How does a binder hold a surface of polar loops and charged side chains that water already serves well? It must make up for the hydrogen bonds it displaces and find what nonpolar surface it can. That is the problem posed by the tautomerase cis-CaaD-like domain-containing protein of Panagrolaimus sp. ES5.

Target: MPFHRFYHSPGQFSKEDKQKLSEAITQLYIEAANLPAFYVVVQFIPIEENNFMVGSKSTNNFVRISIQHIARGFESYEQSKGFFKKYESILEPFIKDRGLDWEVEIEQIDRNLCHENGLSLPPSGSDAEKEWVRLNKAVPY

Starting nanobody: QVQLQESGGGLVQAGGSLRLSCAASGNIVSIRFDGWYRQAPGKEREFVAAIFRDGSTTYADSVKGRFTISRDNAKNTVYLQMNSLKPEDTAVYYCASRKNGYWGQGTQVTVSS

Predicted starting complex, target first:
């Protein structure tokens, strides 16, 4: 449910890059919120140059990152700045250091409109959520 | 305002080697990401290899271990060393300056069995 979509040009990320990015992003949420690891979904979507325009020009040098968050919204603008700082330092060796431009945006959605394997999400910090963390899967509660 | 010119293509027997070059000329402001693509007859153009500003590289699975991309910044030239060539490597090979969206006209590589 932290859902990270990387829209990028073909060849911008190797299989190893994708694995390292996915691991770092998952760890970010485990450390920040002790979420079940399986809540964190990372996808890499290659887009051909002719289908990827920035400022009306085709690009092979831009990574567009869309993030969906559920139920753990930011309590302040300062908290969101802290998240971007941590997140963009994870991106740095894969994007900034390589000379790529990027944009990150975050959209929050209602946790009552998210299911895992047909189950409603347990409340944050509940015994059910702790069980989902321990099992790393959704179970009835 | 930027021109990319591929060279080094040709006919080669399977198992052979070729080295492609891509020279950039014109109003070169900053080339930070360079790549090679190829298109076989009747197929979509596919990614082959890329080299980034920091010198790191990525490769398509079909060429990993056989092809090597490199760059000579002093000459504004990117190279593709192609070893252990196979008939399925037959294609027109294109270089691209990915930051600026510039493409070369392509060079034919034909690998005979």
């Amino acid at each position: 449910m932290p859902f990270h979509r990387f829209y990028h040009s073909p060849g911008q990320f190797s299989k190893e890059d994708k694995q390292k990015l996915s691991e770092a992003i998952t760890q970010l949420y485990i450390e920040a919120a002790n979420l079940p690891a399986f809540y964190v979904v990372v996808q890499f979507i290659p887009i051909e140059e002719n289908n990827f325009m920035v400022g009306s020009k085709s690009t092979n040098n831009f990574v567009r990152i869309s993030i969906q968050h559920i139920a753990r919204g930011f309590e302040s603008y300062e908290q969101s700045k802290g998240f971007f700082k941590k997140y963009e330092s994870i991106l740095e060796p894969f994007i900034k250091d390589r000379g790529l431009d990027w944009e990150v945006e975050i959209e929050q959605i209602d946790r009552n409109l998210c299911h895992e394997n047909g189950l409603s999400l347990p409340p944050s910090g509940s015994d059910a959520e702790k069980e989902w963390v321990r099992l790393n899967k959704a179970v009835p509660y | 305002q930027v021109q990319l010119q591929e060279s080094g293509g040709g006919l080669v027997q399977a198992g052979g080697s070729l080295r492609l070059s891509c020279a950039a000329s014109g109003n070169i402001v900053s080339i930070r990401f360079d790549g090679w693509y190829r298109q076989a007859p009747g197929k979509e153009r596919e990614f082959v290899a890329a080299i980034f500003r920091d010198g790191s590289t990525t490769y398509a699975d079909s060429v990993k271990g056989r092809f090597t991309i490199s760059r000579d910044n002093a000459k504004n030239t990117v190279y593709l060393q192609m070893n252990s060539l196979k008939p399925e490597d037959t294609a027109v090979y294109y270089c691209a300056s990915r930051k600026n969206g510039y493409w070369g006209q392509g060079t034919q590589v034909t690998v005979s069995s």

All structures and binding effects here are computed predictions, not measurements. Numbering runs sequentially along each chain, not by an antibody scheme. Each variant makes replacements in the incumbent, the best binder so far.

## Variant 1

Problem: Are R53W and T58Q, both in CDR2, favourable or unfavourable for binding?

Solution: Strongly unfavourable, by prediction. Binder R53 hydrogen-bonds to the backbone of target K96 and R98, and T58 to that of target G11. The variant finds no reliable pose; larger side chains may fit these backbone sites poorly.

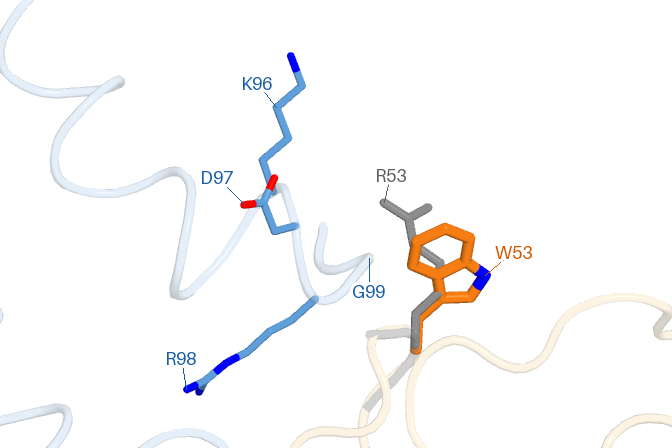
R53W overlaid on the earlier pose near target K96, R98 and G99, with the old side chain gray, the new orange and target residues blue. The close-ups each come from a single predicted structure, whose polar contacts are dashed; a bond that most other predictions lack is treated as absent in the text.

## Variant 2

Problem: Would S56V in CDR2 and K99S in CDR3 hurt the binder's grip?

Solution: No, predicted binding holds steady. Valine lacks the hydroxyl for a hydrogen bond to target R98, and the short serine only grazes target N61. Neither original contact seems essential. The incumbent stays.

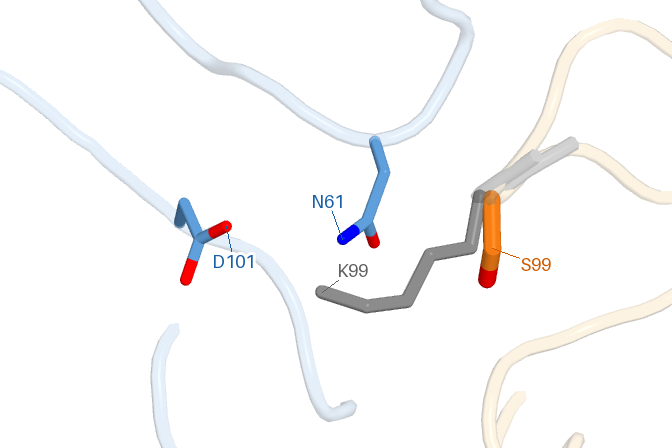
K99S beside target N61 and D101.

## Variant 3

Problem: Should we anticipate weaker binding from R32L in CDR1 with R98Y in CDR3?

Solution: Yes, weaker binding is anticipated. Position 32 loses its faint touch on target R98 and G99. Binder R98 lies against target N60, sharing a backbone hydrogen bond, whereas tyrosine merely brushes target N61. Losing that anchor is a plausible cause.

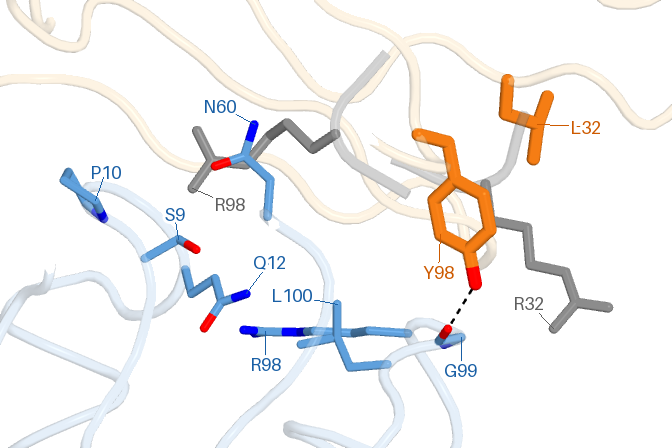
R98Y and R32L near target N60, R98 and G99.

## Variant 4

Problem: Do I28T in CDR1 and S56T improve binding?

Solution: Yes, predicted binding improves, and both are carried forward. Position 28 makes no lasting target contact either way. Position 56 trades its hydrogen bond to target R98 for packing, which threonine's extra methyl may favor, though the credit cannot be divided.

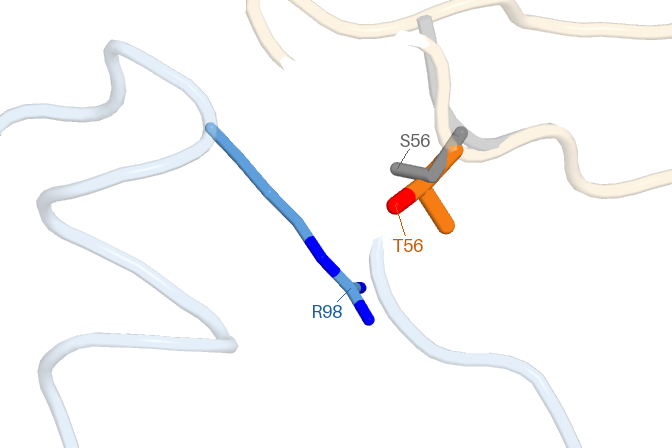
S56T beside target R98.

## Variant 5

Problem: Is R53K with T58N favourable or unfavourable?

Solution: Neither; it looks neutral in the model. Lysine keeps the backbone bond to target R98 but loses the one to target K96. Asparagine still bonds to target G11 while leaving target S14. The retained bonds may suffice, but the incumbent stays.

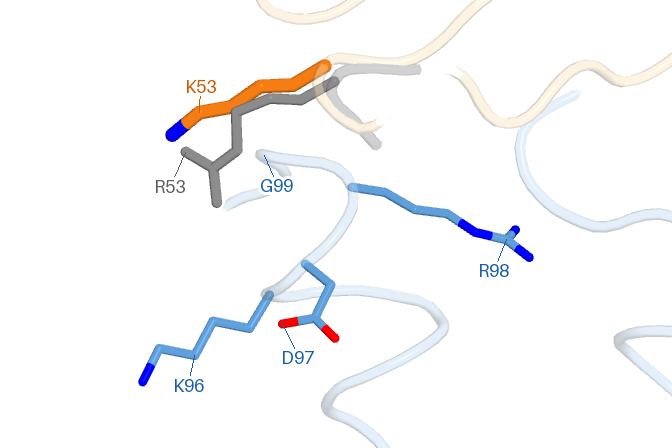
R53K near target K96, R98 and G99.

## Variant 6

Problem: Would D54N in CDR2, together with T58N, hurt the grip?

Solution: Yes, binding is expected to weaken. Yet N54 adds a hydrogen bond to the backbone of target D97, and N58 adds one to that of target Q12. The contacts do not explain the decline.

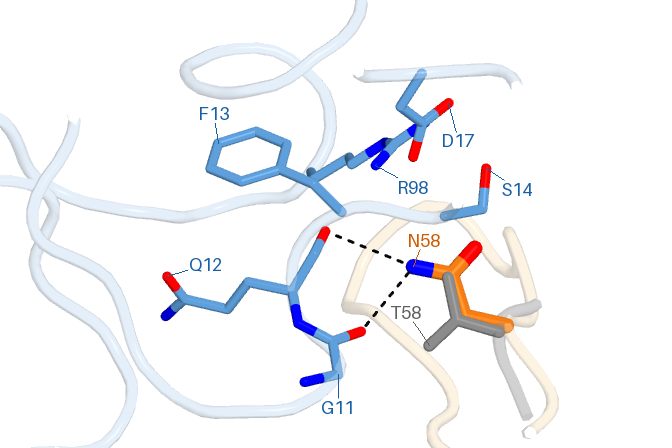
T58N near target G11, Q12 and S14.

## Variant 7

Problem: Should we anticipate weaker binding from F52Q and T56R in CDR2 with G101A in CDR3?

Solution: Yes, much weaker binding is anticipated, with no dependable pose. Binder F52 rests against target Q12, R98 and L100, a patch glutamine probably covers poorly. R56 could repel target R98, while A101 adds a methyl where glycine skims target E49.

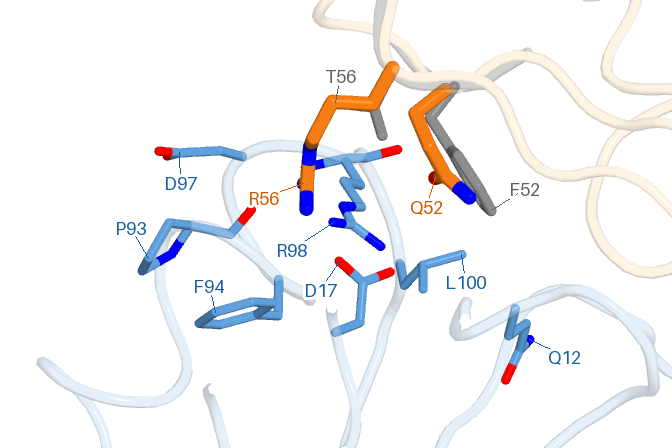
F52Q and T56R overlaid on the earlier pose near target Q12, R98 and L100.

## Variant 8

Problem: Does R32E with R53S improve binding?

Solution: No, predicted binding falls sharply, and the pose becomes uncertain. In the incumbent, both arginines lie against target G99. Serine lacks the reach of R53, and swapping two positive charges for one negative may suit the acidic target D97 nearby badly.

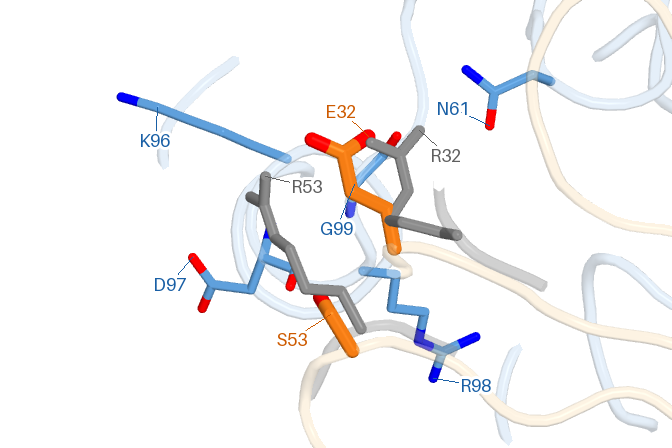
R53S and R32E overlaid on the earlier pose near target K96, D97 and G99.

## Variant 9

Problem: Are R53F, D54E and G101Y together favourable or unfavourable?

Solution: Strongly unfavourable, by prediction, with no trustworthy pose. Phenylalanine cannot donate arginine's side-chain hydrogen bonds, glutamate lengthens an acid beside target D97, and tyrosine adds bulk near target E49. Any of these could be responsible.

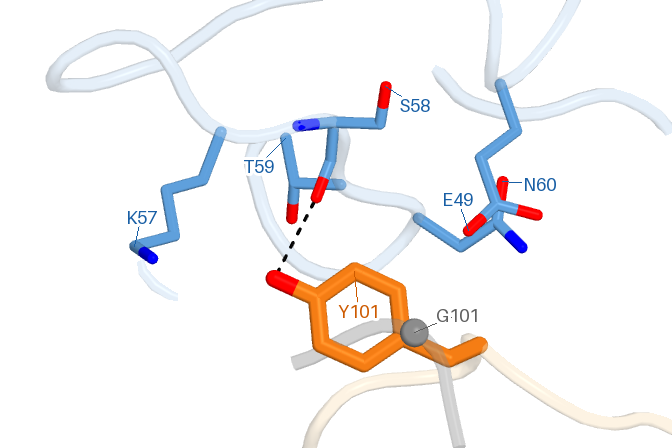
G101Y near target E49 and N60.

## Variant 10

Problem: Would F33L in CDR1, paired with D54N, hurt the grip?

Solution: No, the model expects a better grip, and both join the incumbent. Neither residue at 33 holds the target, and N54 packs against target D97 and R98 as aspartate does. Removing a negative charge beside D97 could help, but D54N also appears in the weaker variant 6, so its partner replacement seems to matter.

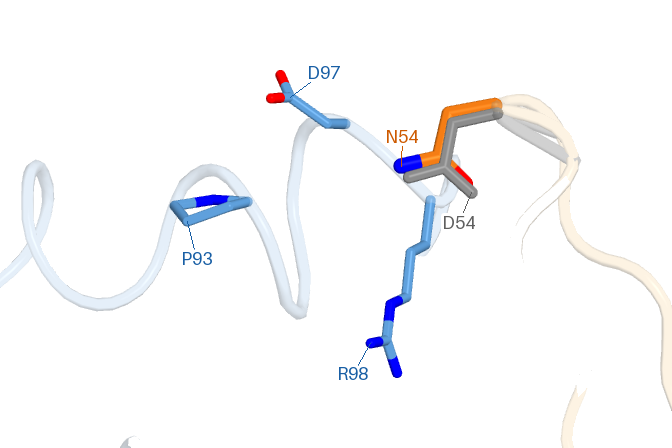
D54N beside target D97 and R98.

## Variant 11

Problem: Should we anticipate weaker binding from T58N with R98I?

Solution: Yes, far weaker binding is anticipated. N58 gains contacts with target Q12 and S14, I98 still lies against target N60, and framework W103 gains a hydrogen bond to target E49. Binder T56 loses its packing on target R98, but these changes hardly explain so large a drop.

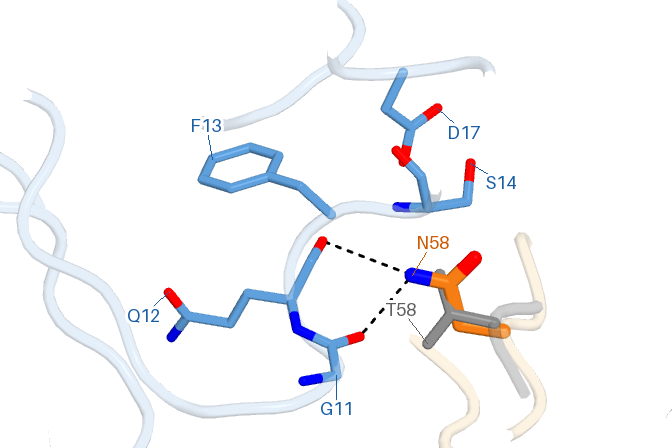
T58N near target G11, Q12 and S14.

## Variant 12

Problem: Does F52Y with R98H improve binding?

Solution: No, computed binding declines steeply, with no convincing pose. Tyrosine may push a hydroxyl into the contact with target Q12, R98 and L100. Histidine, shorter and mostly uncharged, may be a poor substitute for arginine against target N60.

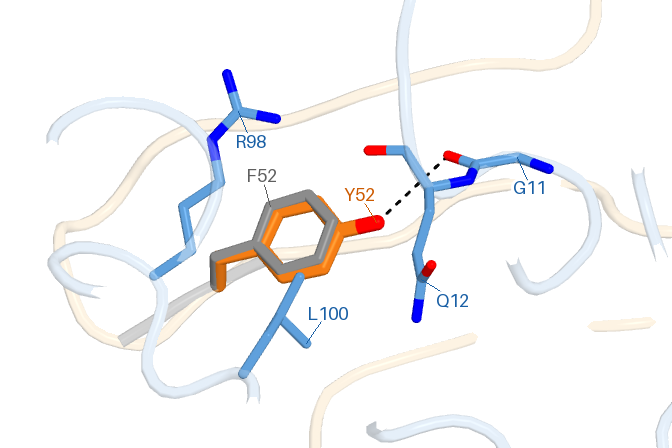
F52Y near target Q12, R98 and L100.

## Variant 13

Problem: Is T58Y with R98Y favourable or unfavourable?

Solution: Strongly unfavourable in the model, which cannot place the binder confidently. Rigid rings replace both the small hydrogen-bond donor at target G11 and the flexible chain at target N60, perhaps disturbing two anchors at once.

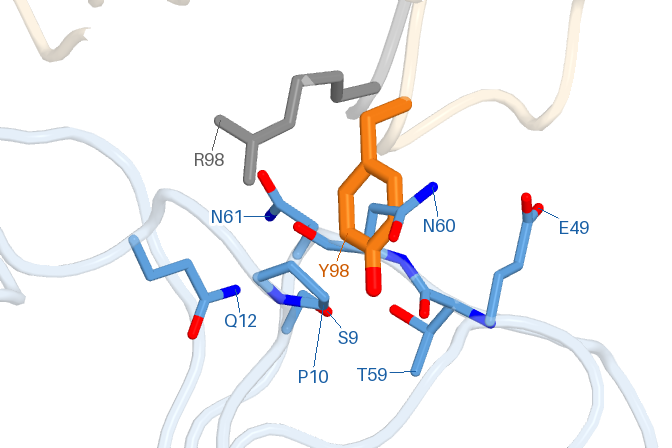
R98Y overlaid on the earlier pose near target N60 and N61.

## Variant 14

Problem: Would R53K, T57I and T58N, all in CDR2, hurt the grip?

Solution: No, predicted binding improves, and all three are kept. K53 gives up the bond to target K96 but packs on target R98, and N58 bonds to the backbone of both target G11 and Q12. Binder N54 and R98 gain bonds to the backbone of target D97 and N60, respectively, while framework K64 loses a salt bridge to target E16. Position 57 has no stable target contact before or after. Since R53K with T58N looks neutral in variant 5, I57 or the intervening F33L and D54N may help seat the loop.

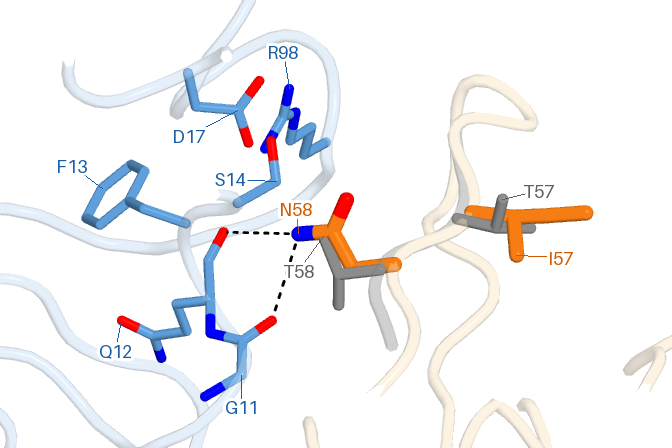
T58N and T57I near target G11 and Q12.

## Variant 15

Problem: Should we anticipate weaker binding from F52Q, K53D and R98E?

Solution: Yes, much weaker binding is anticipated, and no clear pose emerges. The ring against target L100 disappears, and the positive chains at target G99 and N60 turn acidic. That may be costly with target D97 and D101 in the site.

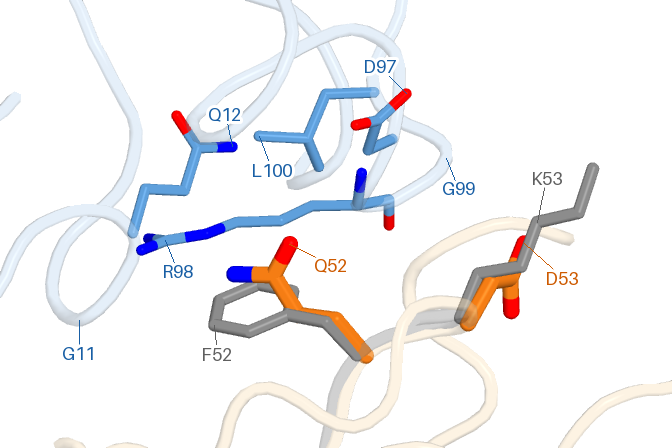
F52Q and K53D overlaid on the earlier pose near target D97, R98 and L100.

## Variant 16

Problem: Does F52Q with N54Y improve binding?

Solution: No, predicted binding drops greatly, without a credible pose. Glutamine replaces the ring against target Q12, R98 and L100, and tyrosine may crowd the spot where N54 shares a backbone bond with target D97.

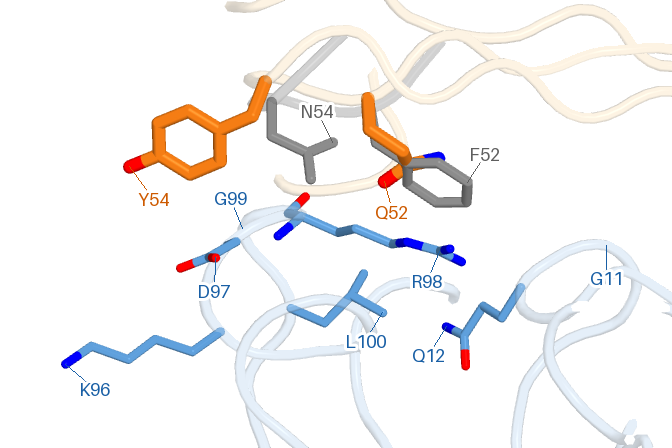
F52Q and N54Y overlaid on the earlier pose near target Q12, D97 and R98.

## What the target wants

The best design is variant 14, carrying I28T, F33L, R53K, D54N, S56T, T57I and T58N. It is predicted to bind far better than the start, with moderate confidence in its interface.

Final sequence: QVQLQESGGGLVQAGGSLRLSCAASGNTVSIRLDGWYRQAPGKEREFVAAIFKNGTINYADSVKGRFTISRDNAKNTVYLQMNSLKPEDTAVYYCASRKNGYWGQGTQVTVSS

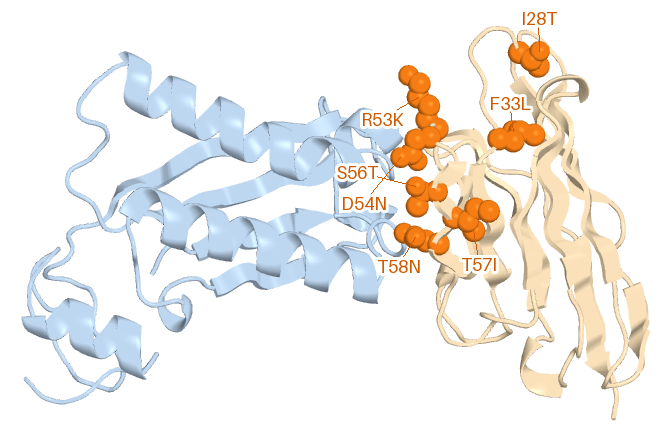
The final complex, with the target pale blue, the binder pale orange and side chains differing from the start as orange spheres.

The predictions favor a CDR2 gathered around target D97 to L100: phenylalanine at binder 52, a long positive chain at 53, compact asparagine at 54 and threonine at 56. Binder 58 suits a small hydrogen-bond donor, threonine or asparagine, facing the backbone at target G11. In CDR3, they favor arginine at 98 against target N60, while 99 appears more forgiving. Framework F47 covers target P10 and G11, and W103 meets target E49, though neither is varied.

The predictions disfavor variants that replace binder F52 or R98, put rings at 53, 54 or 58, or introduce acidic residues. Because replacements always come in groups, these are patterns rather than isolated effects. Each gain also includes a replacement away from the target, at 28, 33 or 57, so loop support may matter alongside direct contact.